The binder covers a mostly helical surface of a lytic transglycosylase from Acetobacteraceae, where hydrophobic side chains lie among charged and polar ones and a histidine-bearing loop sits alongside. It is an 85-residue minibinder that meets this surface chiefly through two helices.

Target sequence: MVSPYLHCMMMVSSFHHLPPNVLPSIQQVEGGRPNLVSENKNGTQDLGVMQINTRWIEPLKRTTGETGATIYKRLKEDTCYNIAVAGAIMKLYLRETNGDMMQAIGNYHSHTPYLNNQYQLKIIKASYQTNASAVSLGNHLSPYQRRLLKAKQKSNKHYNRKIKKRS

Starting binder sequence: VFDDVDFSGLSEEEVIEVTSKILKNARKQAKKLTKKIRKVVKEYNKSKDPKEQKKLERRLDELEDEWIQYALLALMKEFKLESFK

Computed backbone of the complex, before any changes:
Amino acid sequence: MVSPYLHCMMMVSSFHHLPPNVLPSIQQVEGGRPNLVSENKNGTQDLGVMQINTRWIEPLKRTTGETGATIYKRLKEDTCYNIAVAGAIMKLYLRETNGDMMQAIGNYHSHTPYLNNQYQLKIIKASYQTNASAVSLGNHLSPYQRRLLKAKQKSNKHYNRKIKKRS
Amino acid sequence: VFDDVDFSGLSEEEVIEVTSKILKNARKQAKKLTKKIRKVVKEYNKSKDPKEQKKLERRLDELEDEWIQYALLALMKEFKLESFK
């Protein structure tokens, strides 16, 4: 997961001026991988590495001129295509929010404030667990989000939450 | 959008002009929808009624679905899918 995708994520992030941990954190929260198809309650699906929702297929048809079937297959199977689409989506949300990174990240999931805020918290947690990237989000966090992160760090200090033992 | 436009009979300059107008309109519509979305978000944040909040959530979903029809067009020349392989 990390090595095959890191090159595309780095290039896409650099191109769109995204913090280096944003796309990896989204991928971690979504649990995406090539060929993964996740069903949604509303009849749409989330496809591939970045779990791109199929509602984006029609706009992609209009922008690229490719057929819906081709776009579906590429989103599902083509890792760098999928990541590039996710990067473009994040660029759109950043423009929509006038550069508010955390709001844009939340919009990747939903514009509904409750759902948006819950997603932001998941992304903050994921970025902290990767450690190298937690600093890059710090300037974008609200005071409330900083308090939640501090409380989570304190809880994790007392919690036996290690990833599986090496064996 | 461009697959719905008949470019036959147009000069290269006319094709460029028509394309520019389509992209300009997409940017305008995306901005208009962003303003509507922001207004509904404010209404959602003021509401304490779960029934009203659910209605506003559905409205936001509808506005976003409309917004994405224009948003990718507005970003068209920054859309470099093949260069990241």

Every structure here is computed rather than measured, as is every verdict on whether a mutation strengthens, weakens or maintains binding. All mutations are in the binder, and each variant is compared with the parent sequence, the best design up to that point.

What does D3E, in the binder's N-terminal loop, do to binding?

Prediction: The variant is expected to be a stronger binder and becomes the parent sequence. Asp3 has no stable contact with the target, while the longer glutamate keeps the charge and just grazes target Gly65. So light a touch does little to explain the gain.

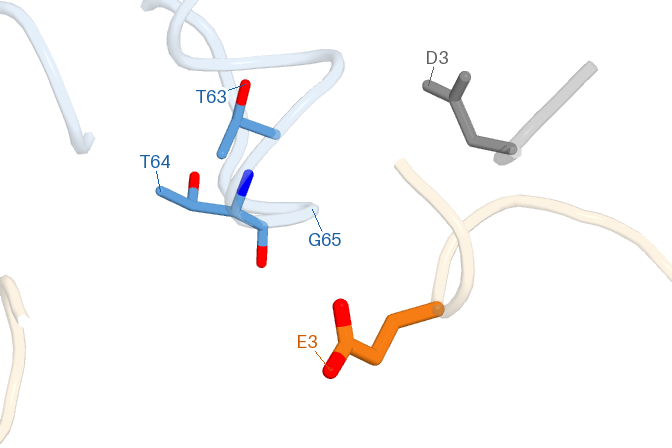
D3E near target Thr63, Thr64 and Gly65, with the old side chain gray, the new one orange and target residues blue. Each close-up shows one of several predicted models, with close polar atoms joined by dashes; the text follows the consensus of the predictions, so the two can differ.

How do D65N, I68V and K80S, all in helix 2, fare together?

Prediction: They come out far behind in the prediction, with no reliable binding pose. In the parent sequence, Asp65 forms a salt bridge with target Arg55, Ile68 rests against target Arg55, Trp56 and Pro59, and Lys80 lies on target Phe15. Asparagine removes a charge, and valine and serine offer less packing surface, but their effects cannot be separated.

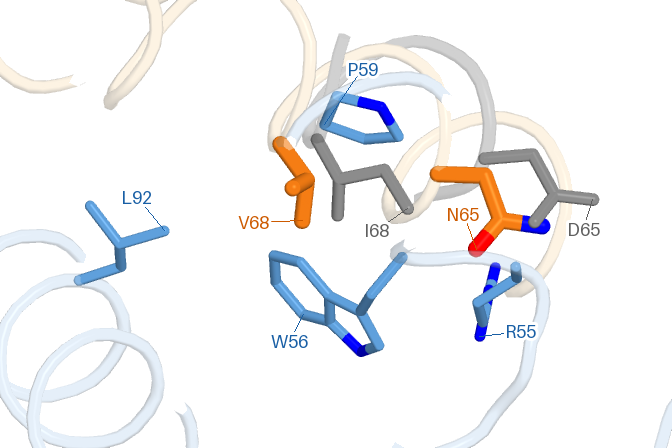
I68V and D65N laid onto the parent's pose, with target Arg55, Trp56, Pro59 and Leu92.

What happens when helix 2 takes D61E, A71M and L73I?

Prediction: A much weaker binder is expected, and again no pose is convincing. Before mutation, Asp61 has a backbone hydrogen bond with target Arg55, Ala71 sits against target Leu92, and Leu73 brushes target Arg62 and Thr63. Methionine may be too large for the alanine's space, though any of the mutations could contribute.

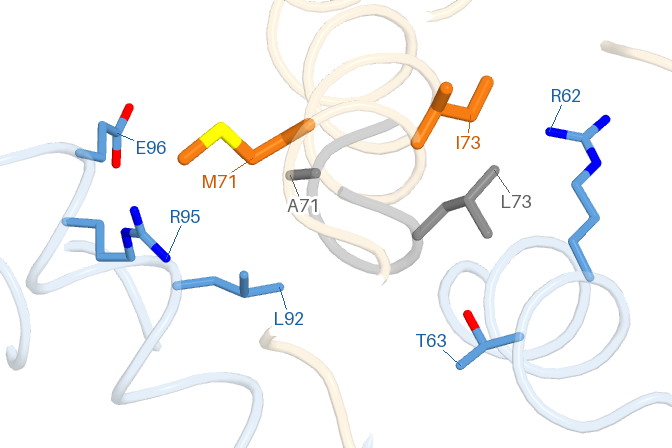
A71M and L73I with target Arg62, Thr63, Leu92, Arg95 and Glu96.

How does Q69R, in helix 2, compare with the parent sequence?

Prediction: It comes out behind in the prediction. Gln69 lies against target Pro59, whereas the arginine settles against target Arg62, bringing like charges together. Binder Leu72 also trades target Thr63 for Trp56. A positive side chain seems poorly suited to this arginine-bearing stretch of the target.

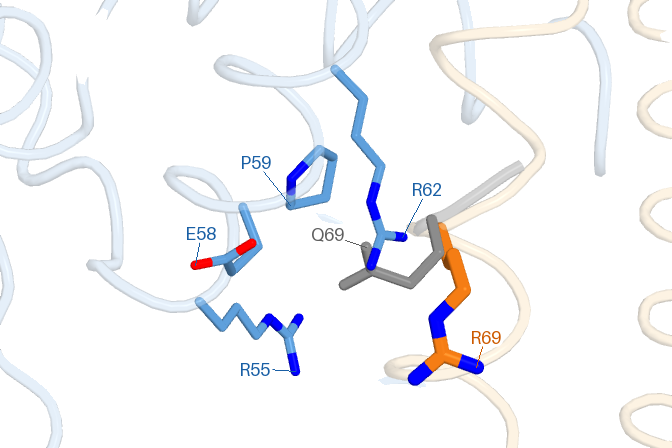
Q69R with target Arg55, Glu58, Pro59 and Arg62.

What follows from A71R alone?

Prediction: The variant is expected to bind far more weakly and has no dependable pose. A methyl group resting on target Leu92 gives way to a long, charged side chain. Bulk and charge are both plausible problems beside that hydrophobic residue.

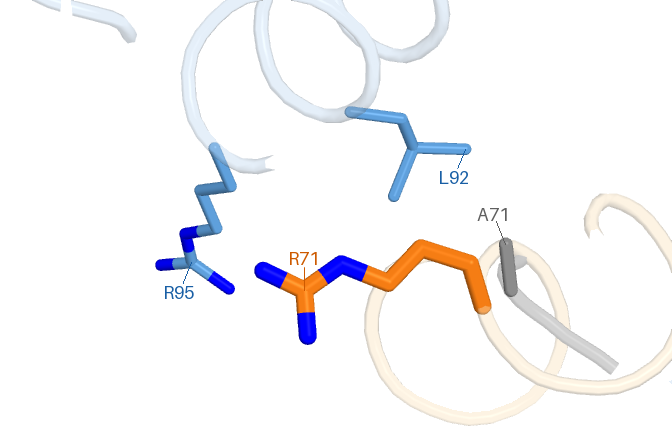
A71R with target Leu92 and Arg95.

What is the effect of shortening an acidic side chain in helix 2 with E64D?

Prediction: This variant comes out ahead in the prediction, and Asp64 is carried forward. Like the glutamate, it forms a salt bridge with target Arg55, hydrogen-bonds to target Tyr93 and leans on target His111. It gives up the hydrogen bond to His111 and the packing against Arg55, and it lies near the like charge of target Glu96. Elsewhere, binder Lys85 gains a salt bridge with target Asp78. The shorter acid may hold its partners with less flexibility, but the contacts alone do not account for the improvement.

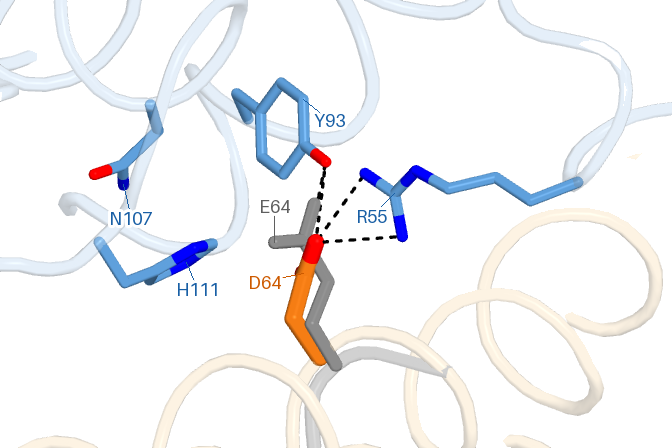
E64D with target Arg55, Tyr93, Asn107 and His111.

How does L81Q, toward the end of helix 2, affect binding?

Prediction: Weaker binding is expected. Leu81 nestles against target Tyr81, Ala84 and Val85, while the polar glutamine finds no lasting partner. Binder Lys80 also leaves target Phe15, and binder Glu82 loses its salt bridge with target Arg74. Despite some new packing earlier in the helix, the loss of a hydrophobic contact appears to loosen this end.

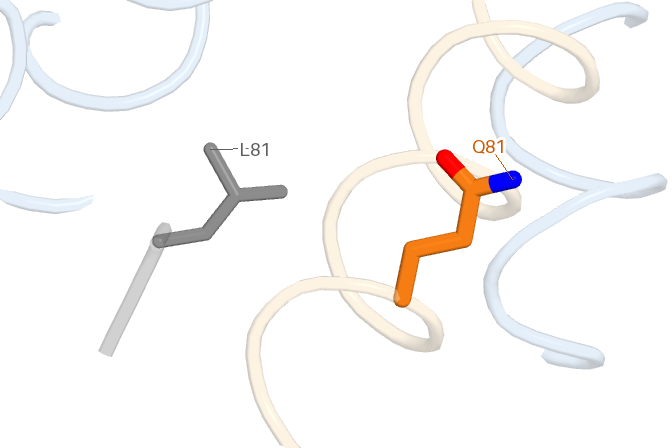
L81Q with the old binder laid onto the new pose and no target residue close enough to draw.

What results from D4V in the N-terminal loop with M76H and F79M in helix 2?

Prediction: The combination is expected to be a stronger binder, so all three mutations enter the parent sequence. His76 keeps the methionine's packing on target Thr63 and adds a hydrogen bond to that residue's backbone. Position 4 has no regular contact before or after, and Met79 gives up the phenylalanine's hold on target Thr63 and Ala88.

Binder Phe2 and Ala71 pick up packing on target Arg62 and Leu92, respectively, while binder Leu75, Lys80 and Leu81 lose theirs on target Arg95, Phe15 and Tyr81. The new hydrogen bond is a plausible benefit, but no single mutation can take the credit.

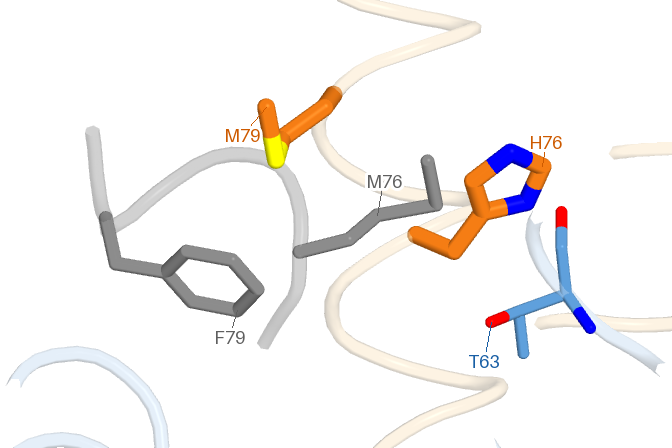
F79M and M76H with target Thr63, the old binder laid onto the new pose.

How does the branched, hydrophobic substitution A71I fare?

Prediction: It falls behind the parent sequence in the prediction. Isoleucine still meets target Leu92, and some new contacts form elsewhere, but binder His76 loses its hydrogen bond to the target Thr63 backbone and binder Phe2 leaves target Arg62. The extra bulk probably changes how the helix seats.

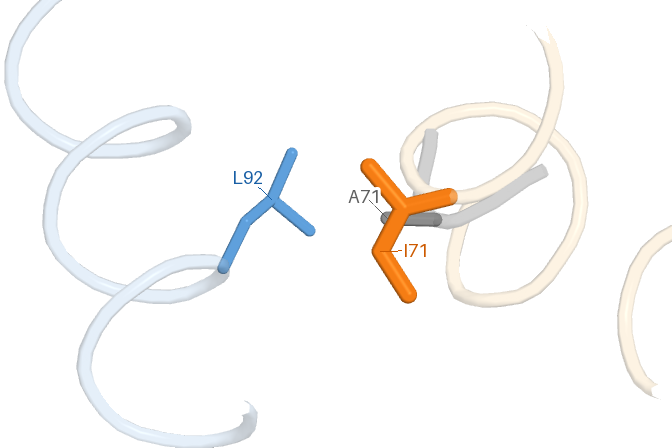
A71I with target Leu92.

What do E3P in the loop and L75I and E78M in helix 2 do together?

Prediction: They are expected to make a much weaker binder. Glu78 forms a salt bridge with target Arg95, whereas neutral methionine only skims that residue, Phe15 and Lys91. Ile75 retains target Leu92 but swaps Lys91 for Arg95, and Pro3 loses the glutamate's faint touch on target Arg62. The missing charge pair is a likely cost, although it is not tested alone.

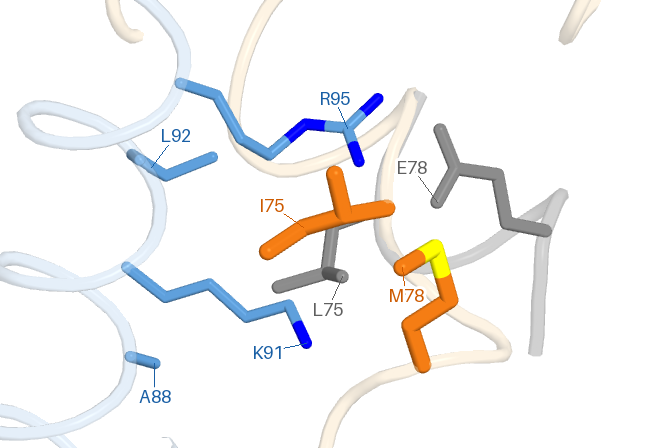
L75I and E78M with target Ala88, Lys91, Leu92 and Arg95.

Where do V1M and E3D in the loop, plus I68P in helix 2, leave the design?

Prediction: It comes out behind in the prediction. Pro68 keeps the isoleucine's contacts with target Trp56 and Pro59 but not Arg55, and binder Asp64 stops packing against target His111. Proline lacks the backbone NH that helical hydrogen bonding needs, so it may distort this segment. The loop mutations could also matter: Met1 loses the valine's light contact with target Arg62, while Asp3 grazes it much as the glutamate does.

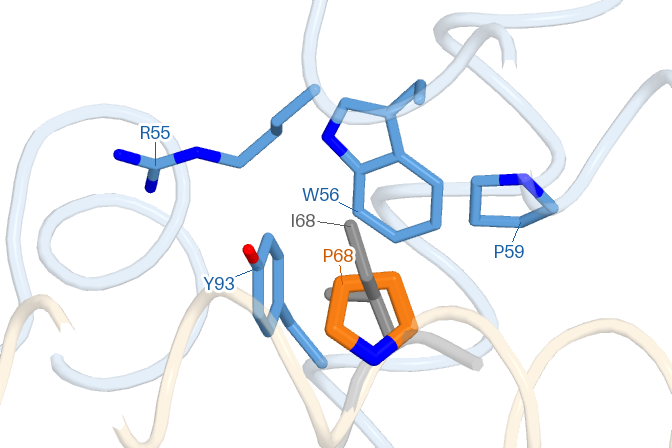
I68P with target Arg55, Trp56, Pro59 and Tyr93.

How does the binder respond to F2L in the loop with L60I and L72I in helix 2?

Prediction: The expected result is far weaker binding. Position 2 loses its contact with target Arg62, and binder position 60 keeps target His111 but loses Thr112. Ile72 preserves the leucine's contacts with target Pro59, Leu60, Thr63 and Leu92, even adding Trp56. Binder Arg27 also approaches the like charge of target Arg95. Isoleucine branches closer to the backbone than leucine and may fit this helix less well, but the cause remains unresolved.

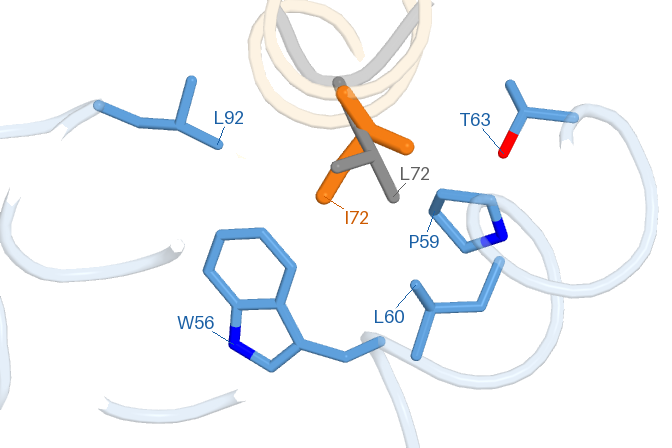
L72I with target Trp56, Pro59, Leu60, Thr63 and Leu92.

What does an aromatic ring at binder position 60, from L60F, do?

Prediction: This variant comes out far behind in the prediction. Binder Leu60 fits against target His111 and Thr112, but phenylalanine makes no consistent contact. Helix 1 suffers too, as binder Ile37, Tyr44 and Asn45 lose their packing on target His111, Thr112 and Pro113, respectively. Leucine's shape seems to help both helices meet this target loop.

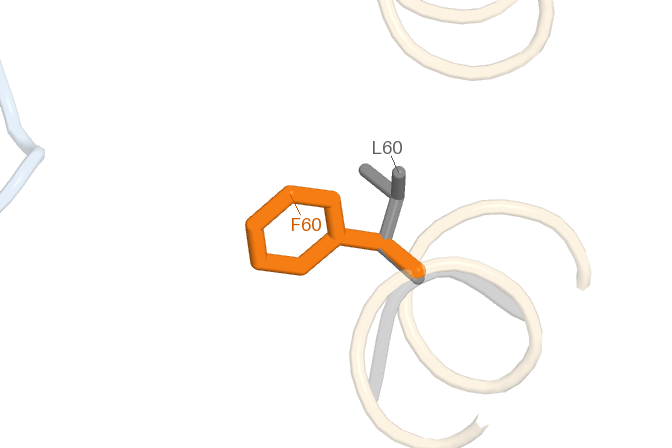
L60F with the old binder laid onto the new pose and no target residue near enough to show.

What is the outcome of Y44R, in helix 1?

Prediction: A far weaker binder is expected, with no trustworthy pose. The Tyr44 ring lies across target Thr112 and Pro113. Aromatic rings often stack well against proline, and a flexible, charged arginine probably cannot supply the same broad face.

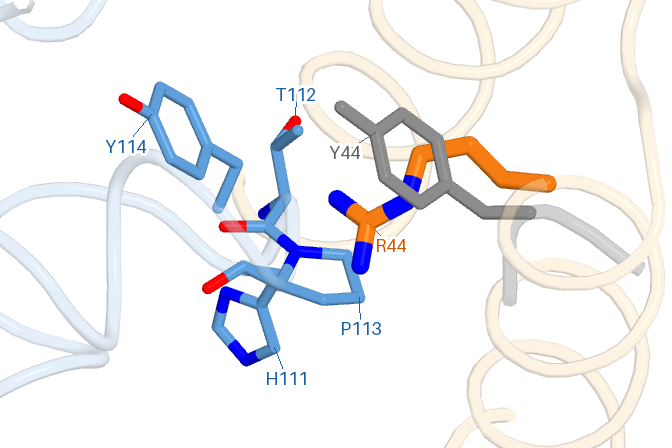
Y44R laid onto the parent's pose, with target His111, Thr112, Pro113 and Tyr114.

How does E57L, early in helix 2, change things?

Prediction: It lands far behind in the prediction. Glu57 contacts target Thr112, and leucine reaches both Thr112 and Pro113, but the binder shifts its pose. New contacts form at target Arg95 and Thr63, while binder Ile37, Tyr44 and Asn45 lose their packing on target His111, Thr112 and Pro113. The leucine may compete with helix 1 for that loop.

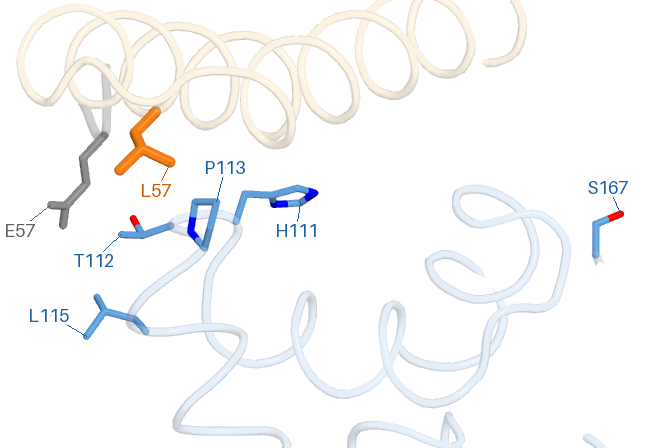
E57L with target His111, Thr112, Pro113 and Leu115.

How does the binder fare with A71L?

Prediction: Binding is expected to be much weaker, and no credible pose emerges. Leucine would suit target Leu92 chemically, yet it trails alanine, as do isoleucine, arginine and the methionine-containing variant. Limited room is the simplest inference that fits them all.

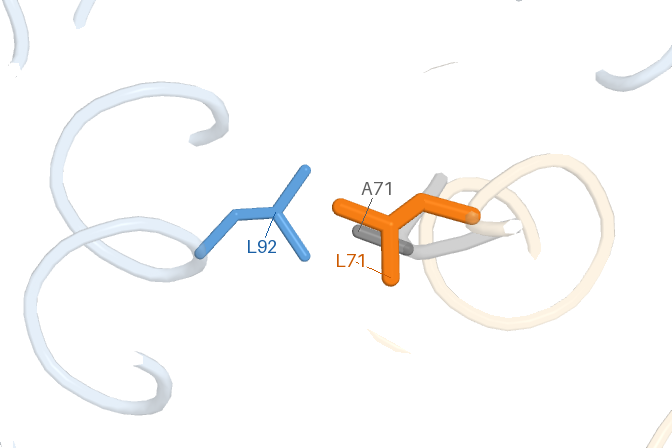
A71L with target Leu92.

What comes of F2N in the loop with L73Q and H76F in helix 2?

Prediction: The set comes out behind in the prediction. Phe76 still rests on target Thr63, but its ring cannot make the histidine's hydrogen bond to the backbone. Gln73 only brushes Thr63, where leucine packs against it, and Asn2 loses the phenylalanine's contact with target Arg62. Gains elsewhere apparently do not offset these losses, whose individual shares are unknown.

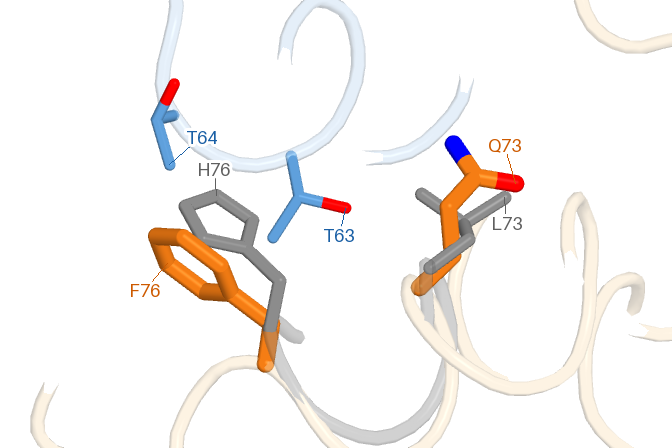
H76F and L73Q with target Thr63 and Thr64.

What happens with R38K and Y44T in helix 1 alongside Q69R in helix 2?

Prediction: This variant is expected to be a weaker binder. Lys38 loses the arginine's hydrogen bond to the backbone of target Glu96. The smaller Thr44 retains target Pro113 but not Thr112, which binder Leu60 also leaves. Arg69 merely grazes target Pro59, where glutamine packs against it. Q69R is unfavorable alone, but the helix 1 mutations may contribute as well.

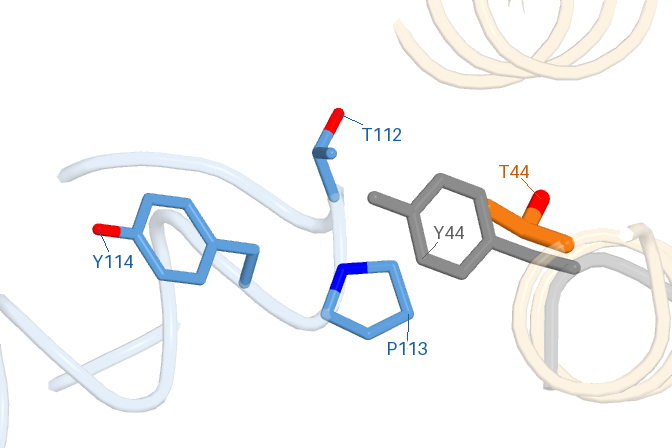
Y44T with target Thr112, Pro113 and Tyr114.

The best design overall carries D3E, D4V, E64D, M76H and F79M. It comes out far ahead of the starting design in the prediction, with a confidently modelled interface.

Final binder sequence: VFEVVDFSGLSEEEVIEVTSKILKNARKQAKKLTKKIRKVVKEYNKSKDPKEQKKLERRLDELDDEWIQYALLALHKEMKLESFK

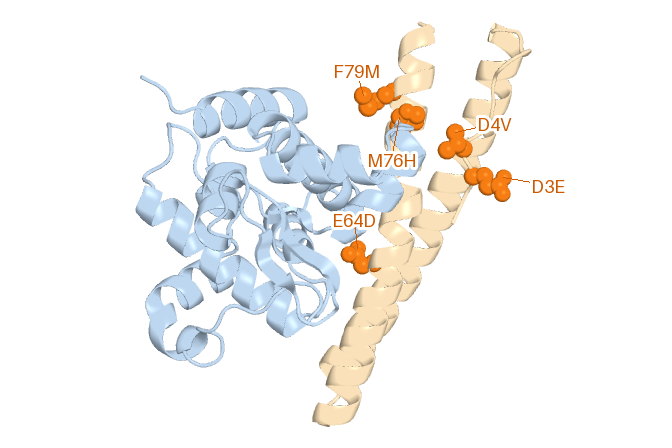
The final complex, with the target pale blue, the binder pale orange and side chains that differ from the start as orange spheres.

The predictions favor a binder whose helix 2 lays hydrophobic side chains across target Trp56, Pro59, Leu60, Thr63, Leu92 and Tyr93. Binder Trp67, Ile68, Leu72 and Leu75 supply this surface, with a small alanine at position 71. Acidic residues flank it: binder Asp64, preferred to glutamate, pairs with target Arg55 and Tyr93, binder Asp65 with target Arg55, and binder Glu78 with target Arg95. Binder His76 and Arg38 hydrogen-bond to the target backbone, and Phe2 rests on target Arg62, though these are tested only in combinations.

At the target loop from His111 to Pro113, the predictions favor binder Leu60, aromatic Tyr44 and polar Glu57, supported by Ile37 and Asn45. They disfavor bulk at binder position 71, arginine at 44 or 69, phenylalanine at 60 and leucine at 57. Glutamine at 81 also fares worse, although Leu81 is not among the final design's contacts, and proline within helix 2 remains suspect.